Design review of a minibinder against NifU

A tryptophan lies exposed on a strand of the target, the nitrogen fixation protein NifU from Planctomycetota, beside a tyrosine-bearing loop and several acidic side chains. The binder is a helical protein of 79 residues. All structures here are computed, and every outcome is inferred from them rather than measured.

Target sequence: MPNEQDIYEEHVLDHYEDPYHRGTLESASHMHEGNNPLCGDRIVITLKLDDSGKVAEAWFEGEGCVISQASASMLIERMEGKTIEEVKAFTAEEMLELFGPKLTPNRQKCCLLSWKILQSALHSPIDEDGDSSAPGGPSLGEEQ

Starting binder sequence: QENLERRKRLFRRFQKRIKKYLKENGFLDYSDSELNHIMYDFFKENEDEVDEMEDEEEEERFYEDLLRYVIAELRRRRQ

In silico complex, binder last:
Amino acid sequence: MPNEQDIYEEHVLDHYEDPYHRGTLESASHMHEGNNPLCGDRIVITLKLDDSGKVAEAWFEGEGCVISQASASMLIERMEGKTIEEVKAFTAEEMLELFGPKLTPNRQKCCLLSWKILQSALHSPIDEDGDSSAPGGPSLGEEQ
Amino acid sequence: QENLERRKRLFRRFQKRIKKYLKENGFLDYSDSELNHIMYDFFKENEDEVDEMEDEEEEERFYEDLLRYVIAELRRRRQ
Repeated sequence: MPNEQDIYEEHVLDHYEDPYHRGTLESASHMHEGNNPLCGDRIVITLKLDDSGKVAEAWFEGEGCVISQASASMLIERMEGKTIEEVKAFTAEEMLELFGPKLTPNRQKCCLLSWKILQSALHSPIDEDGDSSAPGGPSLGEEQ
Repeated sequence: QENLERRKRLFRRFQKRIKKYLKENGFLDYSDSELNHIMYDFFKENEDEVDEMEDEEEEERFYEDLLRYVIAELRRRRQ
């Protein structure tokens, strides 16, 4: 288990124990939920866009390992204030760099869960009646 | 931009301090979602003060006001 101590660095544990916007946003304009079938991690991301097309608020809920929860916190913190185009341009490689510690391939899937869900949320607008176009849908990579 | 990044850093720093305070003082009946929304509302209502902070003394006063607001809101919601 090389580098396991590296994934428990102070900043990772801070995001796990004291996550940025953990919660759900009742007035969300976009939402998506997904899981990592390998470990059972579950993430929900809700977004509210401002009139200029920027992410005014980003919130997450979920359960799972330190990696999936901490990376979700880091991701929504980074994306708040970005335009939709900037969020769409944020790559999986950049997500792994945002997290920091090196990860095994299976643990990379934990880190990338929130990123996949965020990308899916951008395509899952909630209409004025509150109906979701993708209720409880699977992760982005499994909807094919 | 620069103000938004400052707000995010302050939010996380104060969130950590408040959760520690609440734990040490027996306020255990709340969720992260509840706390985060209360804190978000306070930051939103006081955006100008947050953007204009320049030193540690101003940060500490803001923290103390925020903590009092959080405690009052948590108590109000249990009424």

The binder's first helix lays Lys8, Phe11 and Arg12 around target Tyr20, while its Gln15, Lys16 and Lys19 follow the target from Asp14 to Pro19. Its second helix brings Asp32, Asn36, His37 and Tyr40 to the target's loop and Trp59. Each step substitutes binder residues in the working design, the best so far, which is initially this starting sequence.

Step 1 combines Gln15Met, Lys16Val and Asn36Trp, and ranks far lower. Binder Gln15 and Asn36 hydrogen-bond to the target loop's backbone, and Lys16 forms a salt bridge with target Asp14. Hydrophobic replacements probably suit these polar partners poorly, though the variant has no reliable placement from which to read new contacts.

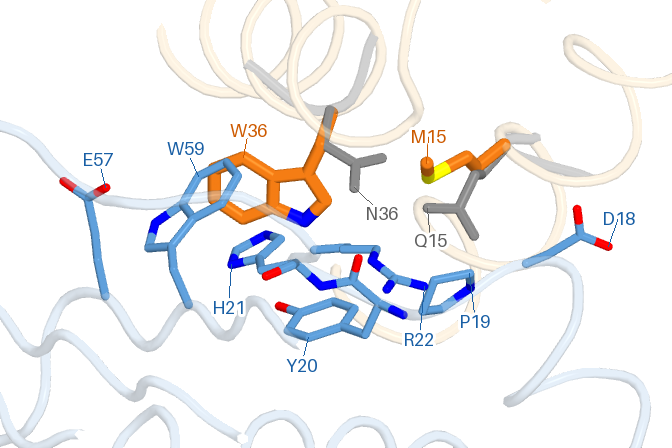
Binder Asn36Trp and Gln15Met, overlaid on the earlier pose near target Pro19, Arg22 and Trp59, with old side chains gray, new ones orange and target residues blue. In every panel, a dashed line is a polar contact in that particular model; the text follows the consensus of the predictions, so the two can differ.

With Lys8Ala, Lys16Ala and Tyr40Phe in step 2, the modelled interface deteriorates sharply. The substitutions remove the groups that bond to the backbone of target Glu77 and Glu80, to Asp14 and to Glu57, respectively. Any of these losses could explain why the binder's position becomes uncertain.

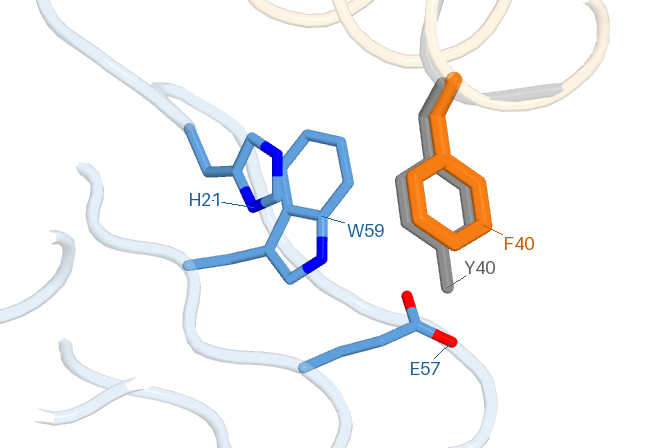
Binder Tyr40Phe, overlaid on the earlier pose, with target His21, Glu57 and Trp59.

Step 3, Asp32Gln with His37Gln, comes out behind in the prediction. Binder Gln32 keeps the contact with target Arg22 and adds Pro19. Gln37, like the histidine, bonds to the backbone of target Thr24 and rests against Trp59, so the contacts do not explain the decline.

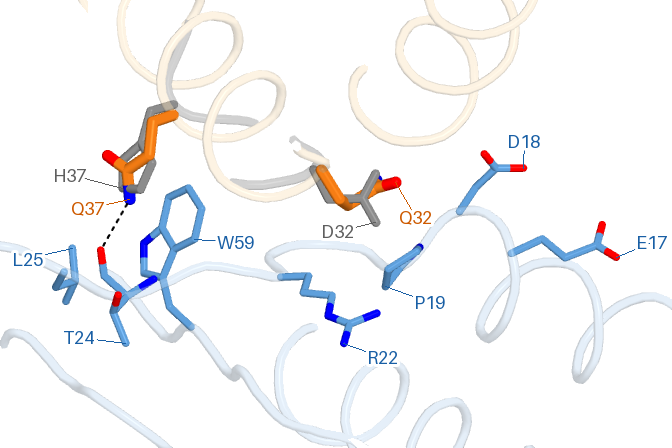
Binder Asp32Gln and His37Gln with target Pro19, Arg22, Thr24 and Trp59.

Arg12Thr and Tyr40Arg, in step 4, are expected to hurt badly. No dependable complex emerges. Threonine may be too short to cover target His15 and Tyr20 as binder Arg12 does, and a flexible arginine may replace the ring against target Trp59 poorly.

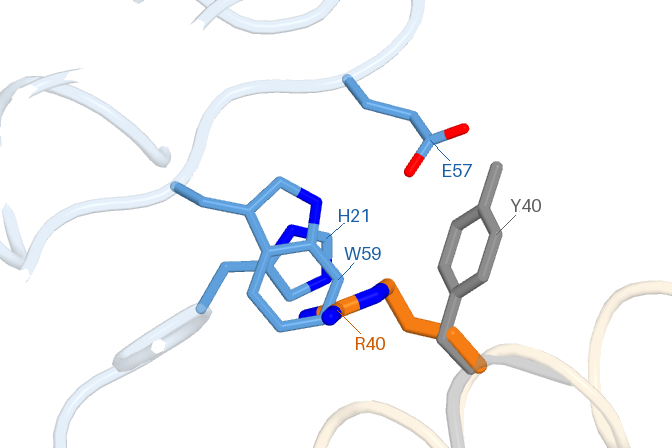
Binder Tyr40Arg, superposed on the earlier pose, with target His21, Glu57 and Trp59.

Step 5 introduces Gln15Tyr and Lys19Arg and falls far behind in the prediction. The original binder pair bonds to the backbone of target Pro19 and Glu17 and to the charge of Asp18. Arginine preserves the positive charge, so bulk or geometry may be the trouble, but the model is too uncertain to tell.

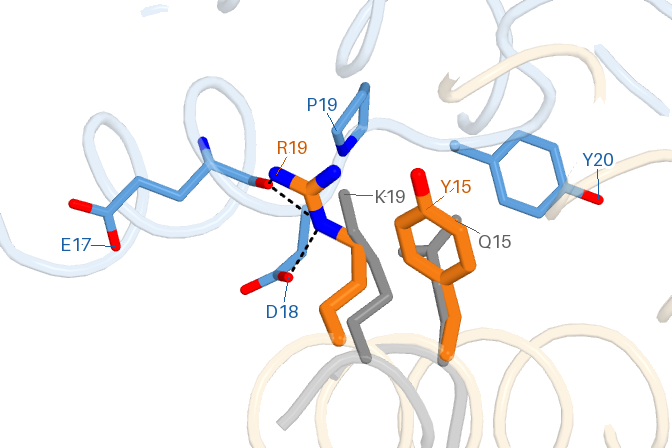
Binder Lys19Arg and Gln15Tyr with target Glu17, Asp18, Pro19 and Tyr20.

Ser33Thr, His37Lys and Tyr40Met make step 6, expected to be a much weaker binder. Binder Ser33 only grazes the target, whereas His37 and Tyr40 both lean on target Trp59. Losing both rings plausibly explains why the variant finds no settled position.

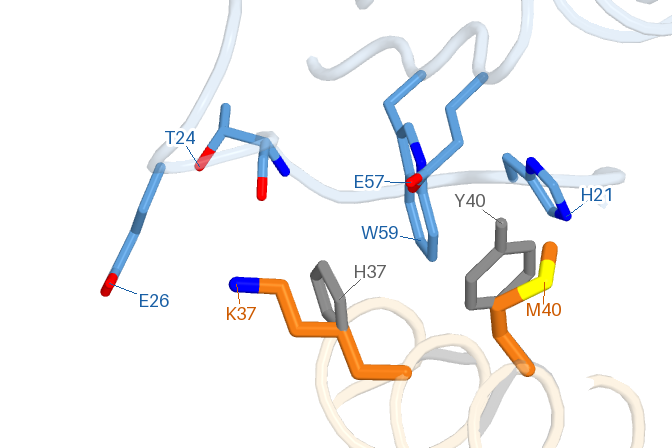
Binder Tyr40Met and His37Lys, overlaid on the earlier pose, with target Thr24, Glu57 and Trp59.

In step 7, Phe11Leu with Tyr40Leu ranks far lower. The original rings flank target His21, with binder Phe11 also meeting target Tyr20. Leucine is hydrophobic but offers neither a flat face nor a hydrogen bond to target Glu57, which may be why the docking is unresolved.

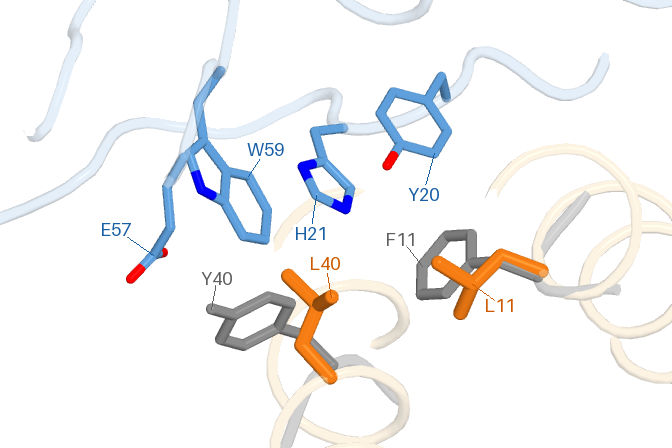
Binder Tyr40Leu and Phe11Leu, superposed on the earlier pose, with target Tyr20, His21, Glu57 and Trp59.

Step 8 tries Lys8Tyr and Lys16Arg, and the modelled interface deteriorates greatly. Binder Lys8 runs along target Tyr20 to reach the backbone of Glu77 and Glu80, a path a rigid tyrosine may not follow. With no trustworthy new contacts, the arginine cannot be cleared either.

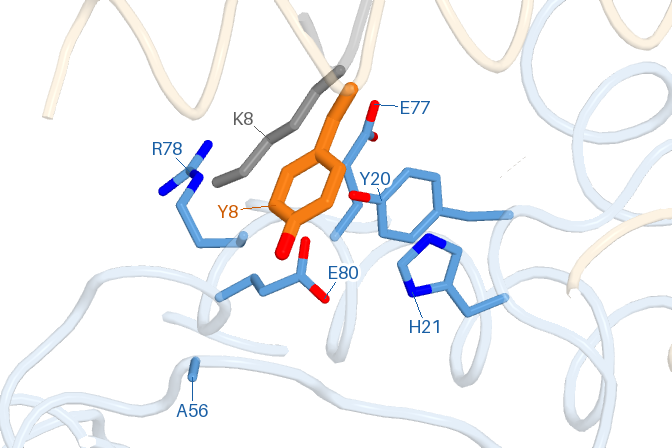
Binder Lys8Tyr, overlaid on the earlier pose, with target Tyr20, Glu77 and Glu80.

Leu4Ser and Lys16Asp leave step 9 far behind in the prediction. Binder Leu4 merely brushes target Glu80 and Gly81, while aspartate at 16 puts a negative charge where lysine pairs with target Asp14. Repulsion is a reasonable guess, although the binder cannot be placed with confidence.

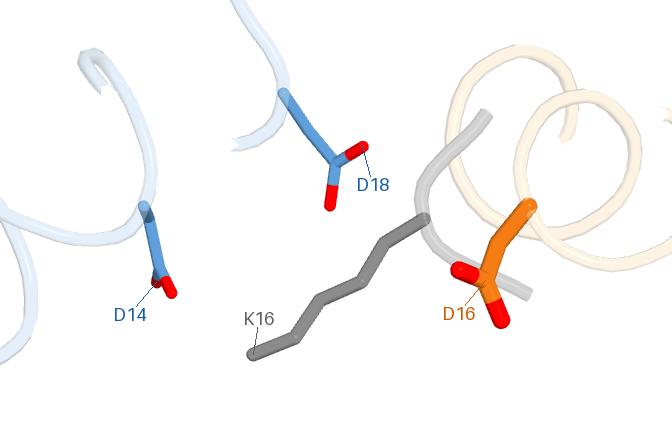
Binder Lys16Asp with target Asp14 and Asp18.

Step 10 pairs Lys8Tyr with Tyr40Gln and is expected to hurt severely. The binder gives up the amine that bonds to the backbone of target Glu77 and Glu80, along with the ring against target Trp59. Glutamine could in principle still bond to target Glu57, but no clear arrangement appears.

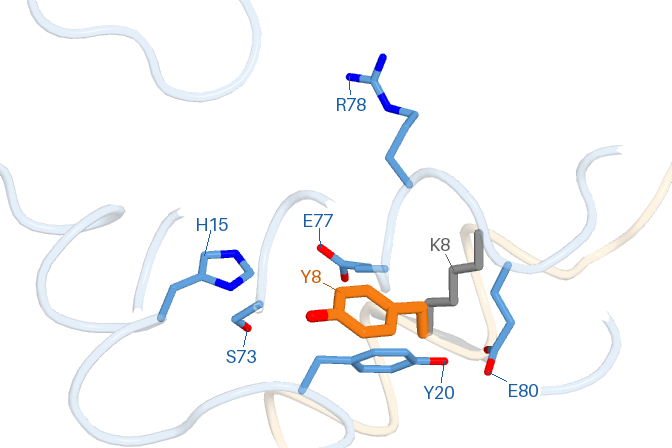
Binder Lys8Tyr, superposed on the earlier pose, with target His15, Tyr20, Glu77 and Glu80.

Leu4Lys and Gln15Val, in step 11, rank much lower. Binder Lys4 gains a salt bridge with target Glu80 and a bond to the Ala56 backbone. Val15 still touches target Asp18 but loses the bond to the Pro19 backbone, and binder Asn36 shifts a backbone bond from target Tyr20 to His21. New contacts at the edge apparently do not offset a disturbed hold on the loop.

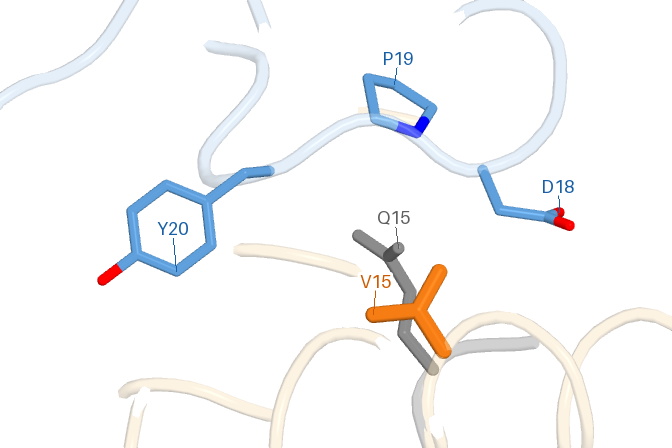
Binder Gln15Val with target Asp18, Pro19 and Tyr20.

Step 12 brings Arg12Lys, Gln15His and Lys16Tyr, and a far weaker binder is expected. The original residues meet target His15 and Tyr20, the Pro19 backbone and Asp14. Shortening one and turning two into rings probably spoils that fit, though the new contacts cannot be established.

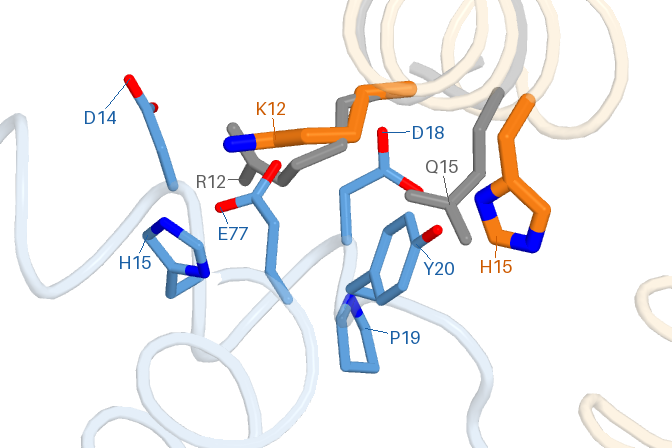
Binder Arg12Lys and Gln15His with target His15, Asp18, Pro19 and Tyr20.

With Asp32Gln and Asn36Ser in step 13, the modelled interface improves. Binder Gln32 again adds target Pro19 to its contact with Arg22. Ser36 gives up the bond to the target's Tyr20 backbone, keeps the one to Arg22, and nestles against His21, Arg22 and Trp59. Elsewhere, binder Arg12 gains a hydrogen bond to target His15, and binder Gln15 loses its packing against target Asp18. The smaller serine may let the helix sit more snugly, but neither substitution is tested alone. Both enter the working design.

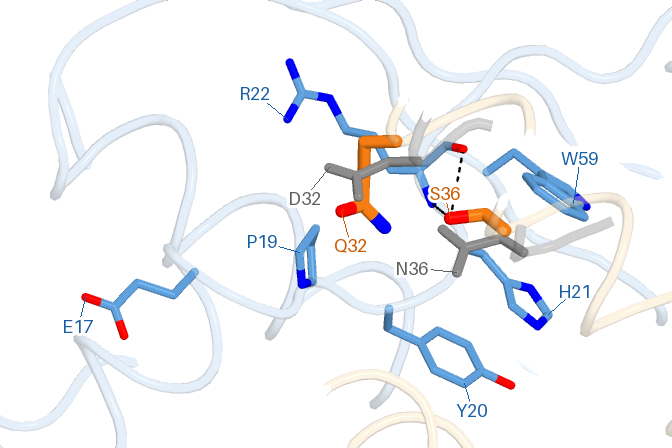
Binder Asn36Ser and Asp32Gln with target Pro19, His21, Arg22 and Trp59.

Step 14 applies Gln15Met, Lys16Asp and the reversion Ser36Asn, and ranks far below the new working design. Methionine cannot reproduce the bonds from binder Gln15 to the backbone of target Asp18 and Pro19, and aspartate would face target Asp14 and Asp18. These seem likelier causes of the uncertain docking than asparagine, which the starting design accommodates.

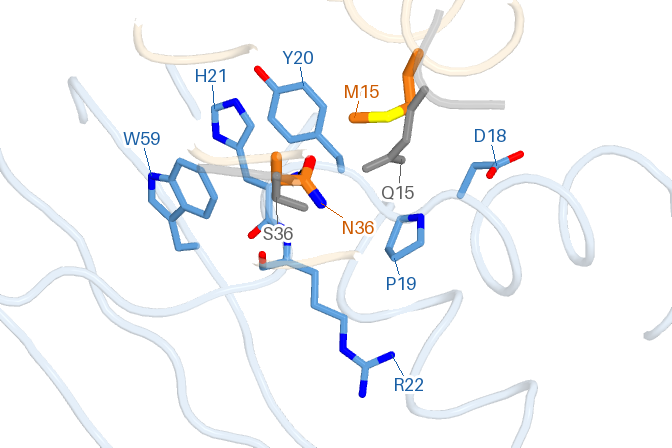
Binder Ser36Asn and Gln15Met with target Asp18, Pro19, Arg22 and Trp59.

Tyr40His, Glu47Val and Asp48Ala, in step 15, come out ahead in the prediction. Binder His40 loses tyrosine's contact with target His21 but still bonds to Glu57 and lies against Trp59. Binder positions 47 and 48 make no lasting target contact before or after. Binder Lys44, however, gains a salt bridge with target Glu57, while nearing the like charge of target Lys48. The smaller ring or the removal of nearby acids might free Lys44 to do this, and their contributions cannot be separated. All three substitutions carry forward.

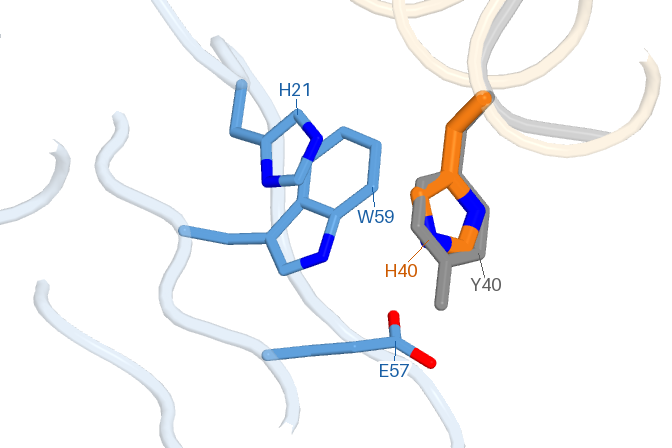
Binder Tyr40His with target His21, Glu57 and Trp59.

Step 16, Phe27Ile with Asp55Gly, leaves the ranking essentially level. Both positions lie in binder loops, and neither the old nor the new residues engage the target consistently, which probably explains the indifference. The working design stays as it is.

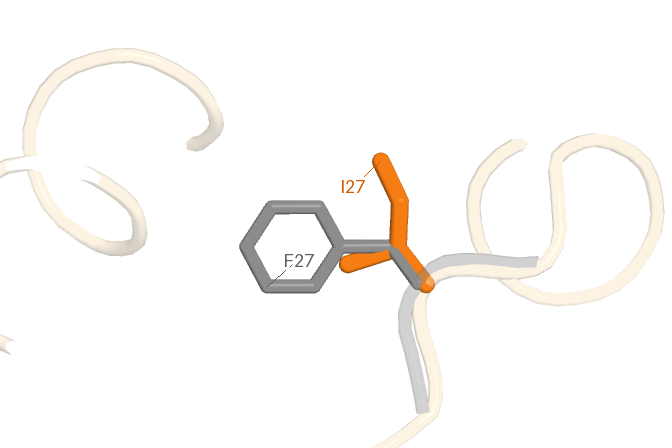
Binder Phe27Ile, with no target residue near enough to draw.

Under Lys8Glu, Ser36Asn and His40Ser in step 17, the modelled interface deteriorates steeply. Glutamate cannot donate lysine's hydrogen bonds and may be repelled by target Glu77 and Glu80. Position 36 loses its compact serine, and position 40 its ring against target Trp59. No convincing complex forms, and nothing is kept.

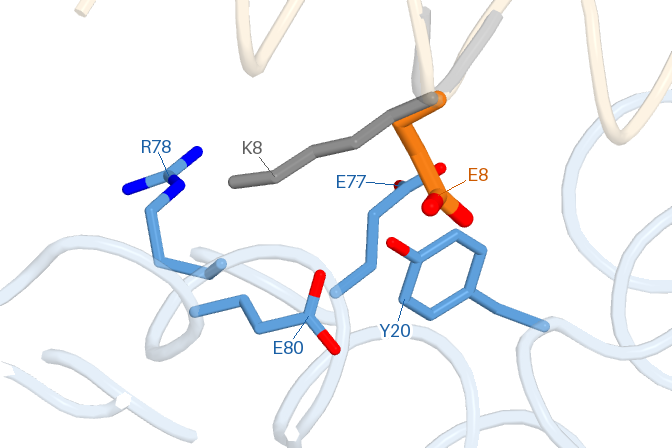
Binder Lys8Glu, overlaid on the earlier pose, with target Tyr20, Glu77, Arg78 and Glu80.

The best design overall comes from step 15 and carries Asp32Gln, Asn36Ser, Tyr40His, Glu47Val and Asp48Ala. It ranks far above the start, and its interface is predicted with confidence.

Final binder sequence: QENLERRKRLFRRFQKRIKKYLKENGFLDYSQSELSHIMHDFFKENVAEVDEMEDEEEEERFYEDLLRYVIAELRRRRQ

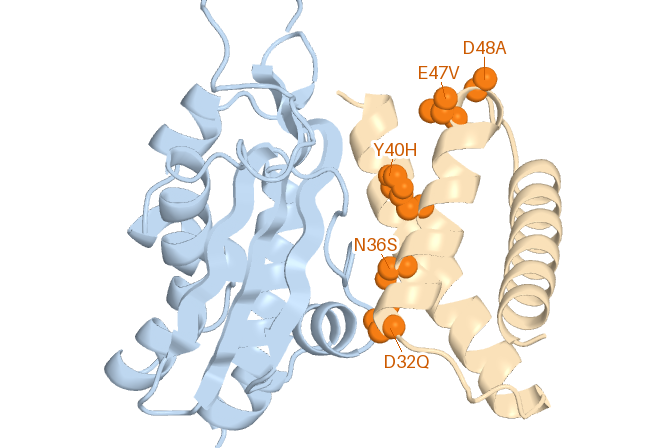
The whole final complex, with the target pale blue, the binder pale orange and side chains that differ from the start as orange spheres.

Against this target, the predictions favor long, positive side chains on the binder's first helix: Lys8 for the backbone of target Glu77 and Glu80, Arg12 for target His15 and Glu77, and Lys16 and Lys19 for target Asp14 and Asp18. Among them, binder Phe11 supplies an aromatic face for target Tyr20 and His21, and binder Gln15 an amide for the loop backbone. Every step that alters this set ranks far lower, although substitutions always come in groups, so each residue's importance is inferred.

On the second helix, the predictions favor glutamine at 32 together with a small hydrogen-bonding residue at 36, both against target Arg22, and histidine at 37 for target Thr24 and Trp59. Binder position 40 appears to want a ring that can both touch target Trp59 and bond to Glu57, as histidine and tyrosine do, with binder Lys44 nearby and perhaps neutral residues at 47 and 48. The predictions argue against acids at binder positions 8 and 16, hydrophobic or ring-shaped replacements at 15, and side chains at 40 that lack either the ring or the hydrogen bond.